# Fitting a nanobody to a DUF1080 protein

The surface this nanobody covers is mostly loops, with a few strand and helix residues among them, and it mixes aromatic rings, glycines and prolines with acidic side chains. It belongs to the target, a DUF1080 domain-containing protein from Nitrososphaerota.

Target sequence, possibly a single domain: MILTINNDDGFVNLFDGRDQEGWCMAGPGRFQIIKQERALESEDGMGLLWYTKKKYNDFILKIDWKVKRKNDNSGVFVRFSDPGNDPWIAVNTGYEIQIDDLALPEGRPVHKTGAIYGLAAPVTLASKPVGEWNTFEIKAIDQNYTVILNNKKVIPSFFGNRLTKGYIGIQNHDVDSHVSFKNIRIREL

Starting nanobody: QVQLQESGGGLVQAGGSLRLSCAASGRTFRNSTMGWFRQAPGKEREFVATINGYRGDTYYTDSVKGRFTISRDNAKNTVYLQMNSLKPDDTAVYYCAAGNPWYYYLIPESKADYWGQGTQVTVSS

A model of the two together, with the target as the first chain:
């Protein structure tokens, strides 16, 4: 068994590029391993790939992501209930940090990359160009959420009202989106 | 360019049936949440039926439960509304709508991102 290897600063790897051990899909679609990049890439959505081994209370989550097209859509779900095979449990019980630079058709700020979907718009847009790796840092302490994208604090503070302990997952949004993820690591606080 | 095109409307006597179709082009709506809305003359557009993409769960406005059935054929990128036991009160322009696959139902109307041009259904006494 390849355990998640502890990194500097108390971070634990949840995905290190080898396989999907500890992760399950809720709903259809899949993620495929892209060995050359040590990454997961979304295919044939919709669905939720979620880490089944542990619920997290307070944490800092770091995750790298890359899009192939400006209108690719995905997201990172945090603190949701056990979804079983129902991806909408993540929507109804947790929060989504959005990946969608255009947010078509309307371009609403609360639907753009870095938003807490539908609830808090990023104060600035900080995505790198298509094809380049981005890094989210998502901090959750009690009901206070901070989102950092590429070292810029895009959500300085959002106060939630949902669960403060739950699972971590990544979104396979739709059949046409191909979003890659790597270096998924978490530090409990 | 995304387009939704309704067809199958027409004139029918009360008690009759019609089947509406909604074909999507320019984008695959497999797993997308779809719906039907209608607008009678002088009234606001109202929700009729919705179907999500993953499990095919459906929801209907009360006035059509038991009479209307929404369904989808992902291979044809098409959603249907089978309307049975039609009443004069069902007379309206019927609109197909599509939204984000992560919306469980297309309720309220603001969750619909894409709309068709509508098809007229007229139910005579």
């Amino acid at each position: 068994m390849i355990l998640t290897i502890n990194n500097d600063d108390g971070f634990v790897n949840l995905f290190d590029g080898r396989d999907q051990e500890g992760w399950c899909m809720a709903g259809p679609g899949r993620f495929q391993i892209i060995k050359q990049e040590r990454a997961l890439e979304s295919e044939d959505g919709m669905g939720l790939l979620w880490y089944t081994k542990k619920k997290y209370n307070d944490f800092i989550l770091k995750i790298d992501w890359k899009v192939k097209r400006k209108n690719d859509n995905s997201g990172v779900f945090v603190r949701f209930s056990d979804p079983g095979n129902d991806p909408w449990i993540a929507v109804n019980t947790g929060y989504e940090i959005q990946i969608d630079d255009l947010a078509l058709p309307e371009g609403r700020p609360v639907h753009k990359t870095g938003a807490i979907y539908g609830l808090a718009a990023p104060v600035t847009l900080a995505s790198k160009p298509v094809g380049e790796w981005n890094t989210f840092e998502i901090k959750a302490i009690d009901q206070n959420y901070t989102v950092i994208l590429n070292n810029k604090k895009v959500i300085p503070s959002f106060f939630g009202n949902r669960l403060t302990k739950g699972y971590i997952g990544i979104q396979n949004h739709d059949v046409d989106s191909h979003v890659s993820f790597k270096n998924i690591r978490i530090r409990e606080l | 360019q995304v387009q939704l095109q309704e067809s199958g409307g027409g004139l029918v006597q009360a008690g009759g049936s019609l089947r509406l179709s909604c074909a999507a082009s320019g984008r695959t709506f497999r797993n997308s949440t779809m719906g039907w809305f209608r607008q009678a003359p002088g009234k606001e557009r109202e929700f009729v039926a919705t179907i999500n993409g993953y499990r095919g769960d459906t929801y209907y406005t009360d006035s059509v439960k038991g009479r209307f059935t929404i369904s989808r054929d992902n291979a044809k990128n098409t959603v249907y509304l089978q309307m049975n036991s039609l009443k004069p009160d069902d007379t309206a322009v019927y609109y197909c709508a599509a939204g984000n696959p992560w919306y469980y139902y297309l309720i309220p109307e603001s969750k619909a991102d894409y709309w068709g041009q509508g098809t007229q259904v007229t139910v005579s006494s």

Residues are numbered sequentially along each chain, with no antibody scheme. At the start, the binder's CDR1 loop lies by target D44 to M46 and V175, CDR2 by G27, P28 and N85 to W88, and CDR3 across M46, W88, P105, Y117 and H173.

Every structure and outcome here is a computed prediction, with no lab measurement behind it. Each variant is made from, and compared with, the best design so far.

## 1. Positions 28 and 102

Do T to V at position 28 and W to T at position 102 affect binding? They seem to: predicted binding weakens sharply.

Binder T28 rests on target V175, while W102 nestles among target residues including M46, F77, V91 and H173. The variant cannot be placed reliably. Losing the large ring is the likelier cause, though the substitutions are not tested separately.

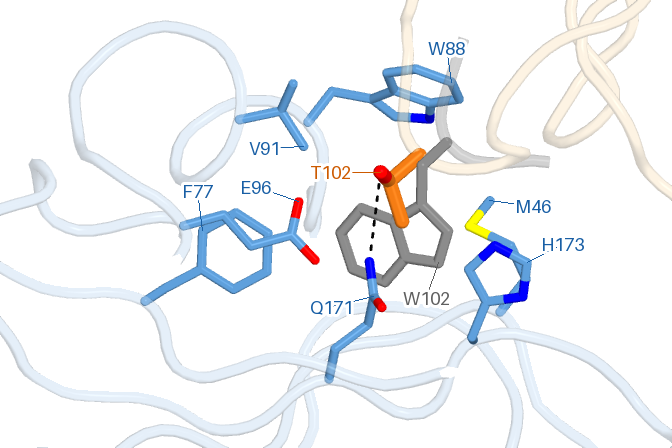
W to T at position 102, with the old side chain gray, the new one orange, and target residues including M46, F77 and H173 blue. Here and below, any dashes link polar atoms that lie close in one sampled model; the discussion ignores those that don't recur across predictions.

## 2. Position 113

Is D to S at position 113 harmful or helpful to the complex? Very harmful, by prediction.

In CDR3, binder D113 lies against target P105. With serine, no dependable binding arrangement emerges. That modest contact does not explain so large a loss.

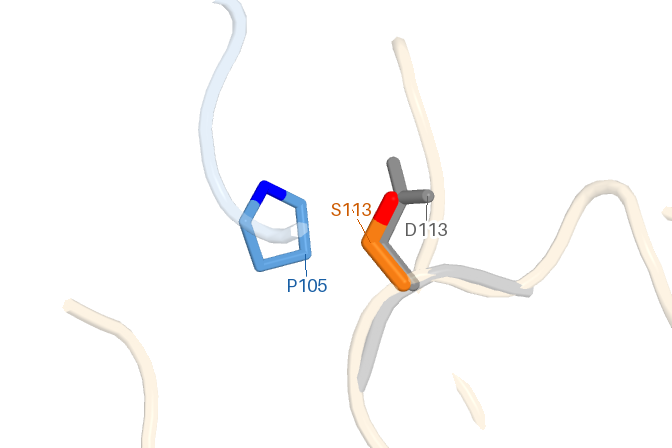
D to S at position 113 near target P105, with the variant overlaid on the earlier pose.

## 3. Positions 102 and 104

With W to L at position 102 and Y to R at position 104, is the binder likely to gain or lose affinity? It is predicted to lose a great deal.

Binder W102 sits against target M46 and H173, and Y104 against target W88. With both CDR3 rings gone, the binder's position becomes uncertain. Leucine is hydrophobic but may be too small to replace tryptophan.

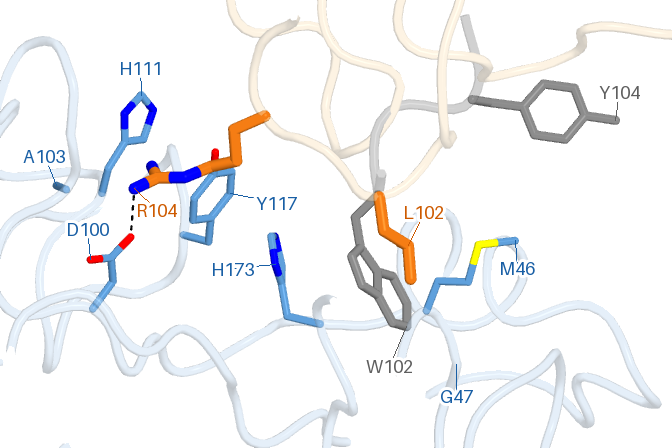
W to L at position 102 and Y to R at position 104, with target M46, Y117 and H173.

## 4. Positions 54 and 104

If we swap in Y to W at position 54 and Y to R at position 104, does the binder hold on any differently? Yes, it is predicted to hold on better, and this becomes the best design so far.

In CDR2, W54 keeps tyrosine's contacts with target G27, P28, P87 and W88, and trades hydrogen bonds to N85 for packing. Binder R104 still meets target W88 and adds a salt bridge to D86. Either the broader ring or the new charge could help. Since arginine is acceptable here, position 102 looks responsible for variant 3.

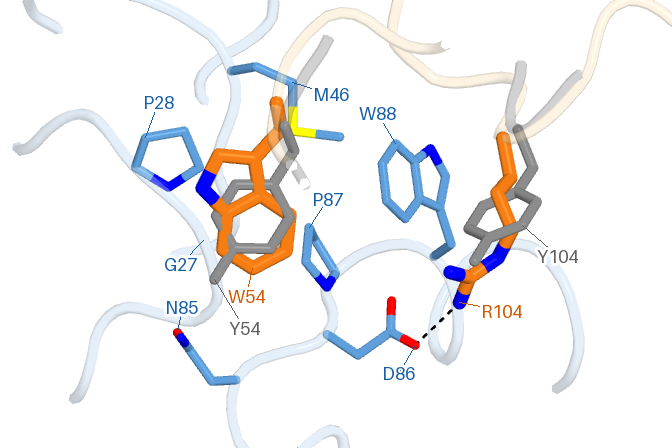
Y to W at position 54 and Y to R at position 104, with target P28, N85, D86 and W88.

## 5. Positions 54 and 104

Are W to V at position 54 and R to M at position 104 likely to strengthen binding? No, they are expected to weaken it greatly.

Of tryptophan's target partners, V54 reaches only W88. Binder M104 keeps neither the D86 salt bridge nor any other lasting contact. The binder shifts and loses touch with target Y117 and P105, suggesting that one or both positions help seat it.

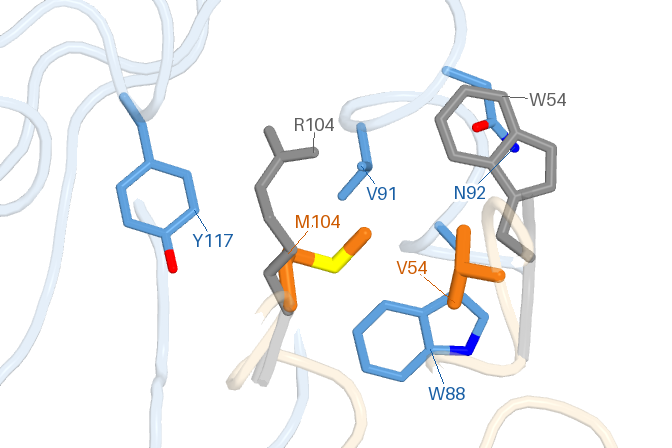
W to V at position 54 and R to M at position 104 near target W88 and V91, with the old binder overlaid on the new pose.

## 6. Position 55

Does R to Q at position 55 affect binding? It doesn't appear to in the prediction, so arginine stays.

Binder R55 forms a salt bridge with target D86, whereas glutamine finds no regular partner. The bridge seems dispensable, perhaps because binder R104 already pairs with that aspartate.

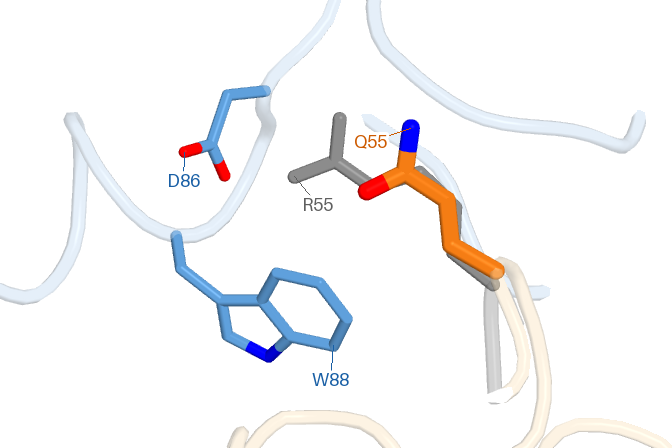
R to Q at position 55, with target D86 and W88.

## 7. Position 113

Is D to T at position 113 harmful or helpful? Neither: it is modelled as roughly neutral and is not kept.

Threonine lies against target P105 just as aspartate does. The negative charge therefore looks unnecessary. Threonine's extra methyl group may supply bulk that serine lacks.

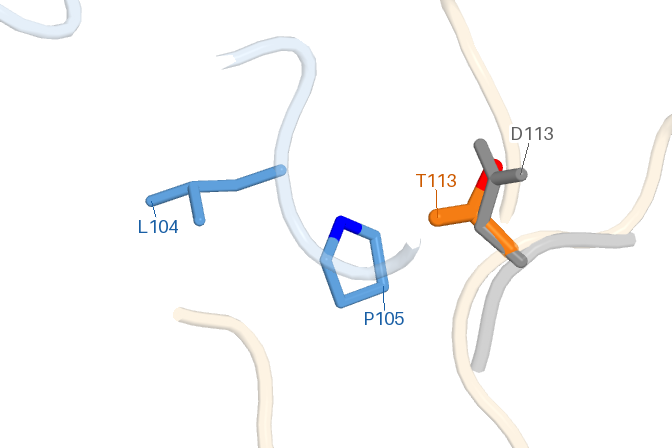
D to T at position 113, with target L104 and P105.

## 8. Position 54

Is W to F at position 54 likely to raise or lower affinity? Predicted affinity falls.

Phenylalanine still meets target G27, P28, P87 and W88 but misses N85, and binder P101 loses a backbone hydrogen bond to target W88. This single substitution suggests that tryptophan's larger ring system covers the patch better.

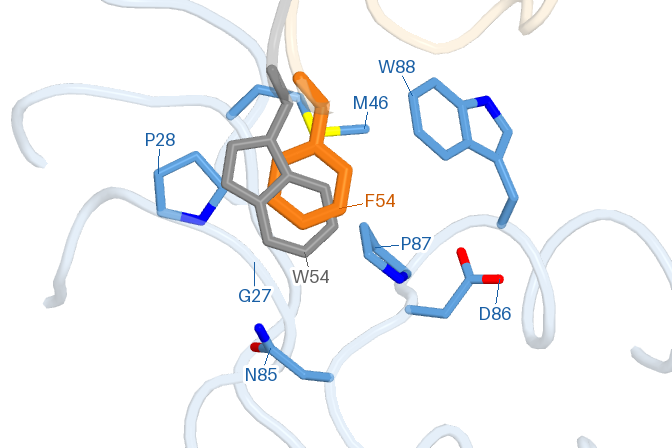
W to F at position 54, with target G27, P28, N85, P87 and W88.

## 9. Positions 30 and 114

With R to W at position 30 and Y to F at position 114, does the binder hold on differently? Yes, its modelled hold weakens.

Binder R30 rests on target V175 and Y114 on target P105, and neither replacement keeps a consistent contact. Binder N31 also loses its packing against target M46. The cost could come from either substitution or both.

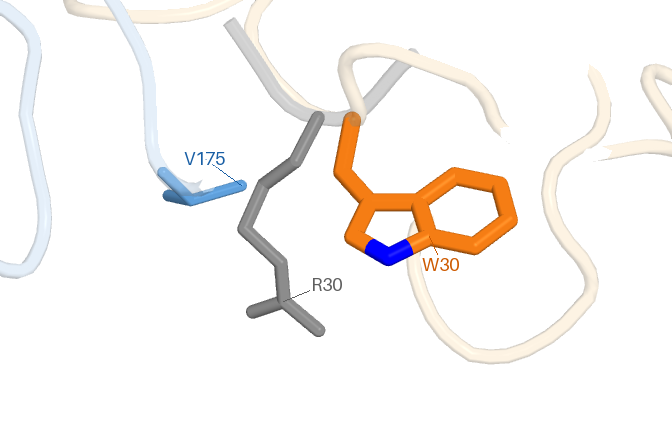
R to W at position 30, with target V175.

## 10. Positions 101 and 102

Are P to R at position 101 and W to L at position 102 likely to strengthen binding? No, computed binding is far weaker.

Binder P101 touches target H173 and hydrogen-bonds through its backbone to W88, beside the extensive packing of binder W102. The variant has no trustworthy placement. Removing proline may loosen CDR3, compounding the loss of the ring.

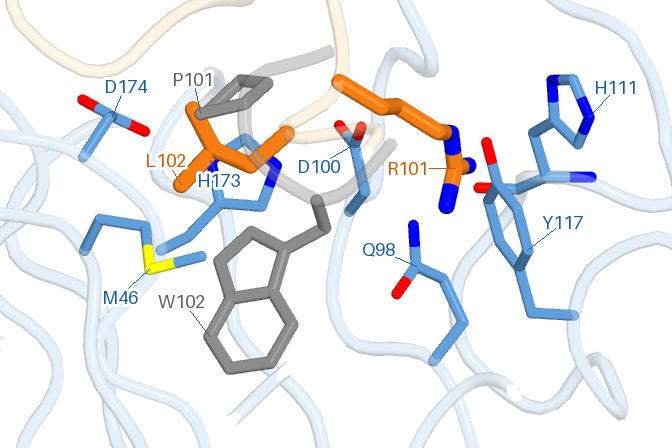
P to R at position 101 and W to L at position 102, overlaid on the earlier pose near target M46, Y117 and H173.

## 11. Positions 102 and 114

Do W to T at position 102 and Y to M at position 114 change binding? They seem to: it drops steeply in the prediction.

Binder W102 normally sits among target M46, F77 and H173, and Y114 against target P105. The new contacts are too uncertain to read. The substitution shared with variant 1 again points toward position 102.

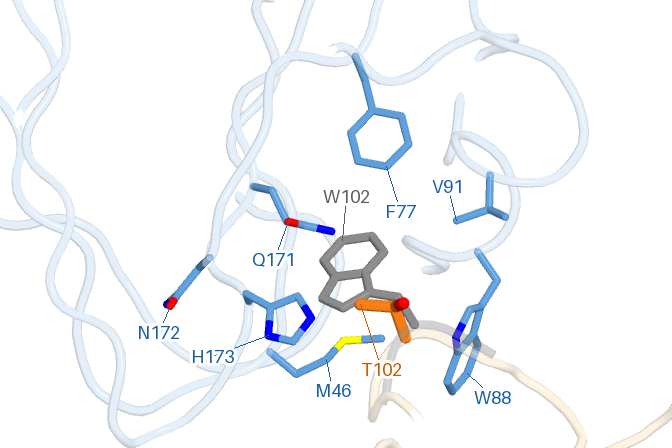
W to T at position 102, overlaid on the earlier pose near target M46, F77 and H173.

## 12. Position 55

Is R to P at position 55 harmful or helpful? It is predicted to help, and it joins W54 and R104 in the best design so far.

Proline gives up the salt bridge to target D86 and only grazes W88. Elsewhere, binder N31 gains a hydrogen bond to the target G45 backbone, while P101 loses its bond to target W88. These contacts do not readily explain the gain. Glutamine also removes the charge, without benefit, so proline may act by stiffening CDR2 beside W54.

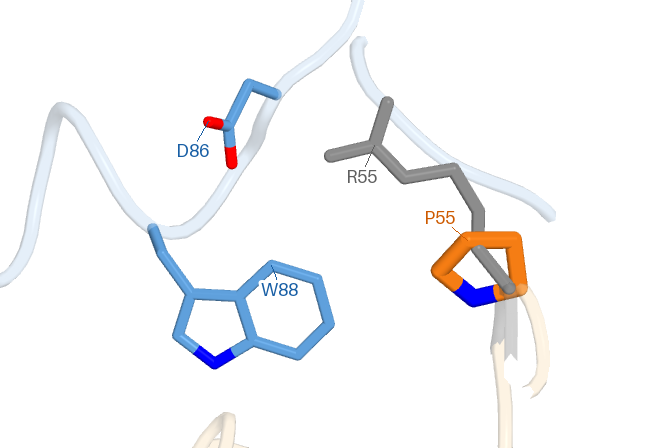
R to P at position 55, with target D86 and W88.

## 13. Positions 54 and 102

With W to F at both positions 54 and 102, is the binder likely to gain or lose affinity? It is expected to lose heavily.

Binder W54 covers target G27, P28, P87 and W88, and W102 both packs and hydrogen-bonds to the backbone of target N172 and H173. With two smaller rings, neither able to donate a hydrogen bond, no convincing complex emerges. Aromatic character alone seems insufficient.

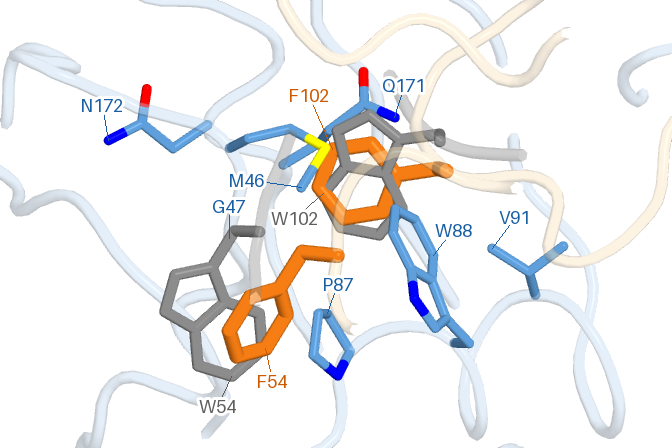
W to F at positions 54 and 102, with target M46, P87, W88 and V91.

## 14. Positions 54 and 102

If we swap in W to Y at position 54 and W to F at position 102, does the hold change? Yes, the predicted hold is much weaker.

Binder Y54 hydrogen-bonds to target N85 but no longer meets W88. Binder F102 stays against target M46, G47, V91, Q171 and H173, yet loses L48, F77, P87 and the hydrogen bonds. It probably underfills the site, although tyrosine may share the blame.

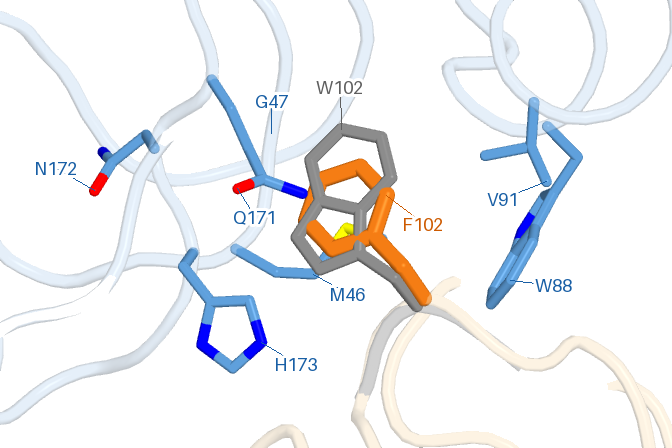
W to F at position 102, with target M46, G47, V91, Q171 and H173.

## 15. Positions 30 and 31

Are R to I at position 30 and N to L at position 31 likely to strengthen binding? No, the prediction is about neutral, and neither is kept.

Binder I30 loses arginine's contact with target V175. Binder L31 exchanges hydrogen bonds to the backbone of target G45 and M46 for packing against both, and against V175. The gains and losses may cancel.

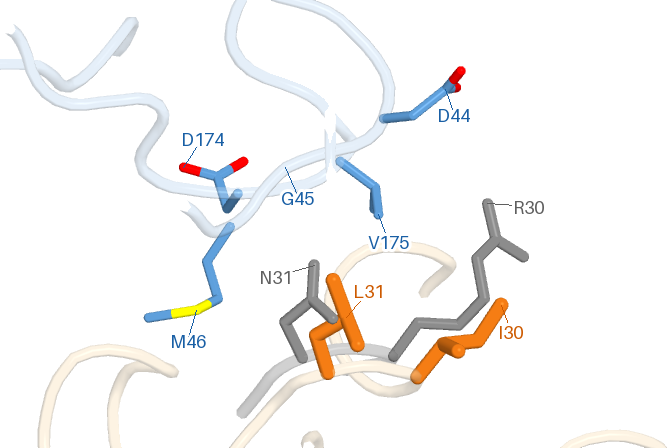
R to I at position 30 and N to L at position 31, with target G45, M46 and V175.

## 16. Positions 31 and 100

Does N to D at both positions 31 and 100 affect binding? It seems to: predicted binding improves, and both substitutions enter the best design so far.

Binder residue 31 leaves the backbone of target G45 and M46 to lie against D174 and hydrogen-bond to the V175 backbone. Binder D100 keeps the hydrogen bond to target H173 and adds packing there, while R30 gains a bond to the target D44 backbone. Aspartate is a strong hydrogen-bond acceptor, which may outweigh repulsion from nearby target acids. Neither substitution can be credited alone.

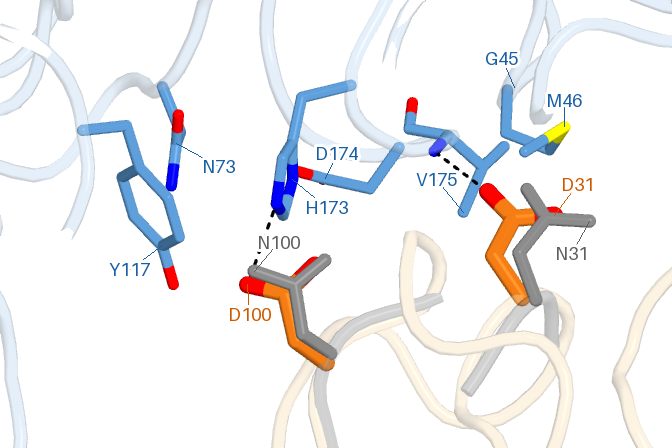
N to D at positions 31 and 100, with target G45, M46, H173, D174 and V175.

## 17. Position 107

Is I to N at position 107 harmful or helpful? Neither, as computed, so isoleucine stays.

Neither side chain makes lasting contact with the target, which probably explains why this CDR3 position accepts a polar replacement.

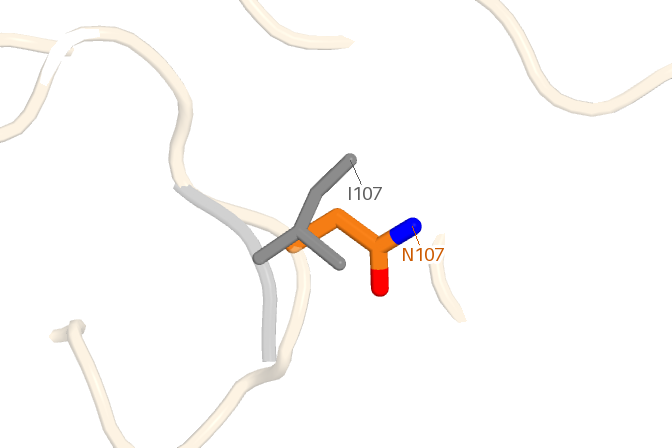
I to N at position 107, with no target residue near enough to draw.

## 18. Position 104

Is R to K at position 104 likely to raise or lower affinity? Likely neither: predicted affinity holds, and arginine stays.

Lysine keeps the contact with target W88 but loses the salt bridge to D86. A long, positive side chain lying along the ring may matter more than that particular bridge.

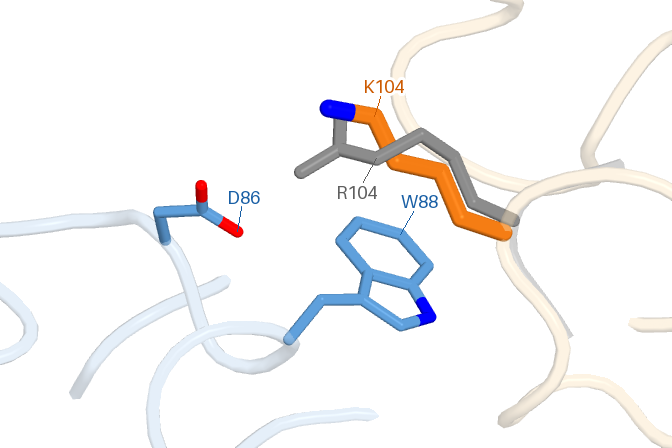
R to K at position 104, with target D86 and W88.

## The final design

The overall best is variant 16, predicted to bind far better than the start, with a confidently modelled interface. It carries N to D at positions 31 and 100, Y to W at position 54, R to P at position 55 and Y to R at position 104.

Final sequence: QVQLQESGGGLVQAGGSLRLSCAASGRTFRDSTMGWFRQAPGKEREFVATINGWPGDTYYTDSVKGRFTISRDNAKNTVYLQMNSLKPDDTAVYYCAAGDPWYRYLIPESKADYWGQGTQVTVSS

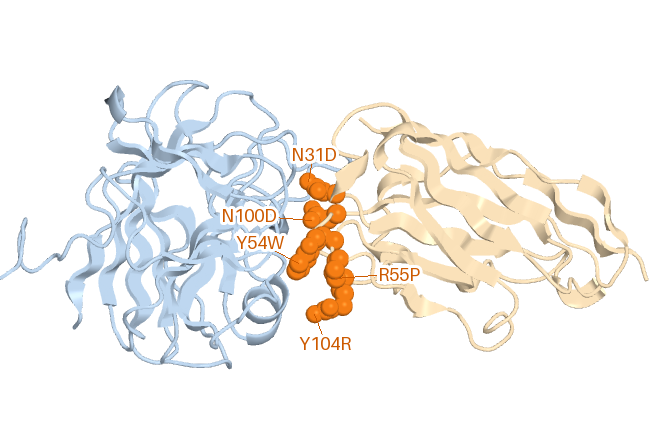
The whole final complex, with the target pale blue, the binder pale orange and side chains that differ from the start as orange spheres.

## What this target wants from a binder

The predictions favor two binder tryptophans. W102 fills the site formed by target M46, F77, V91, H173 and their neighbors. Every variant replacing it fares far worse, though each carries a second substitution. W54 covers target G27, P28, P87 and W88, where phenylalanine does less well.

Around these, the predictions favor proline at binder position 55 and a long, positive side chain, arginine or lysine, at 104 against target W88. Aspartates at binder positions 31 and 100 are favored as a pair, hydrogen-bonding along target H173 to V175.

Binder position 113 accepts aspartate or threonine against target P105, and 107 tolerates a polar residue. The changes to avoid are smaller side chains at 54 or 102, serine at 113, and the combination of tryptophan at 30 with phenylalanine at 114. Salt bridges to target D86 appear individually expendable, so the predictions give priority to keeping both large rings seated.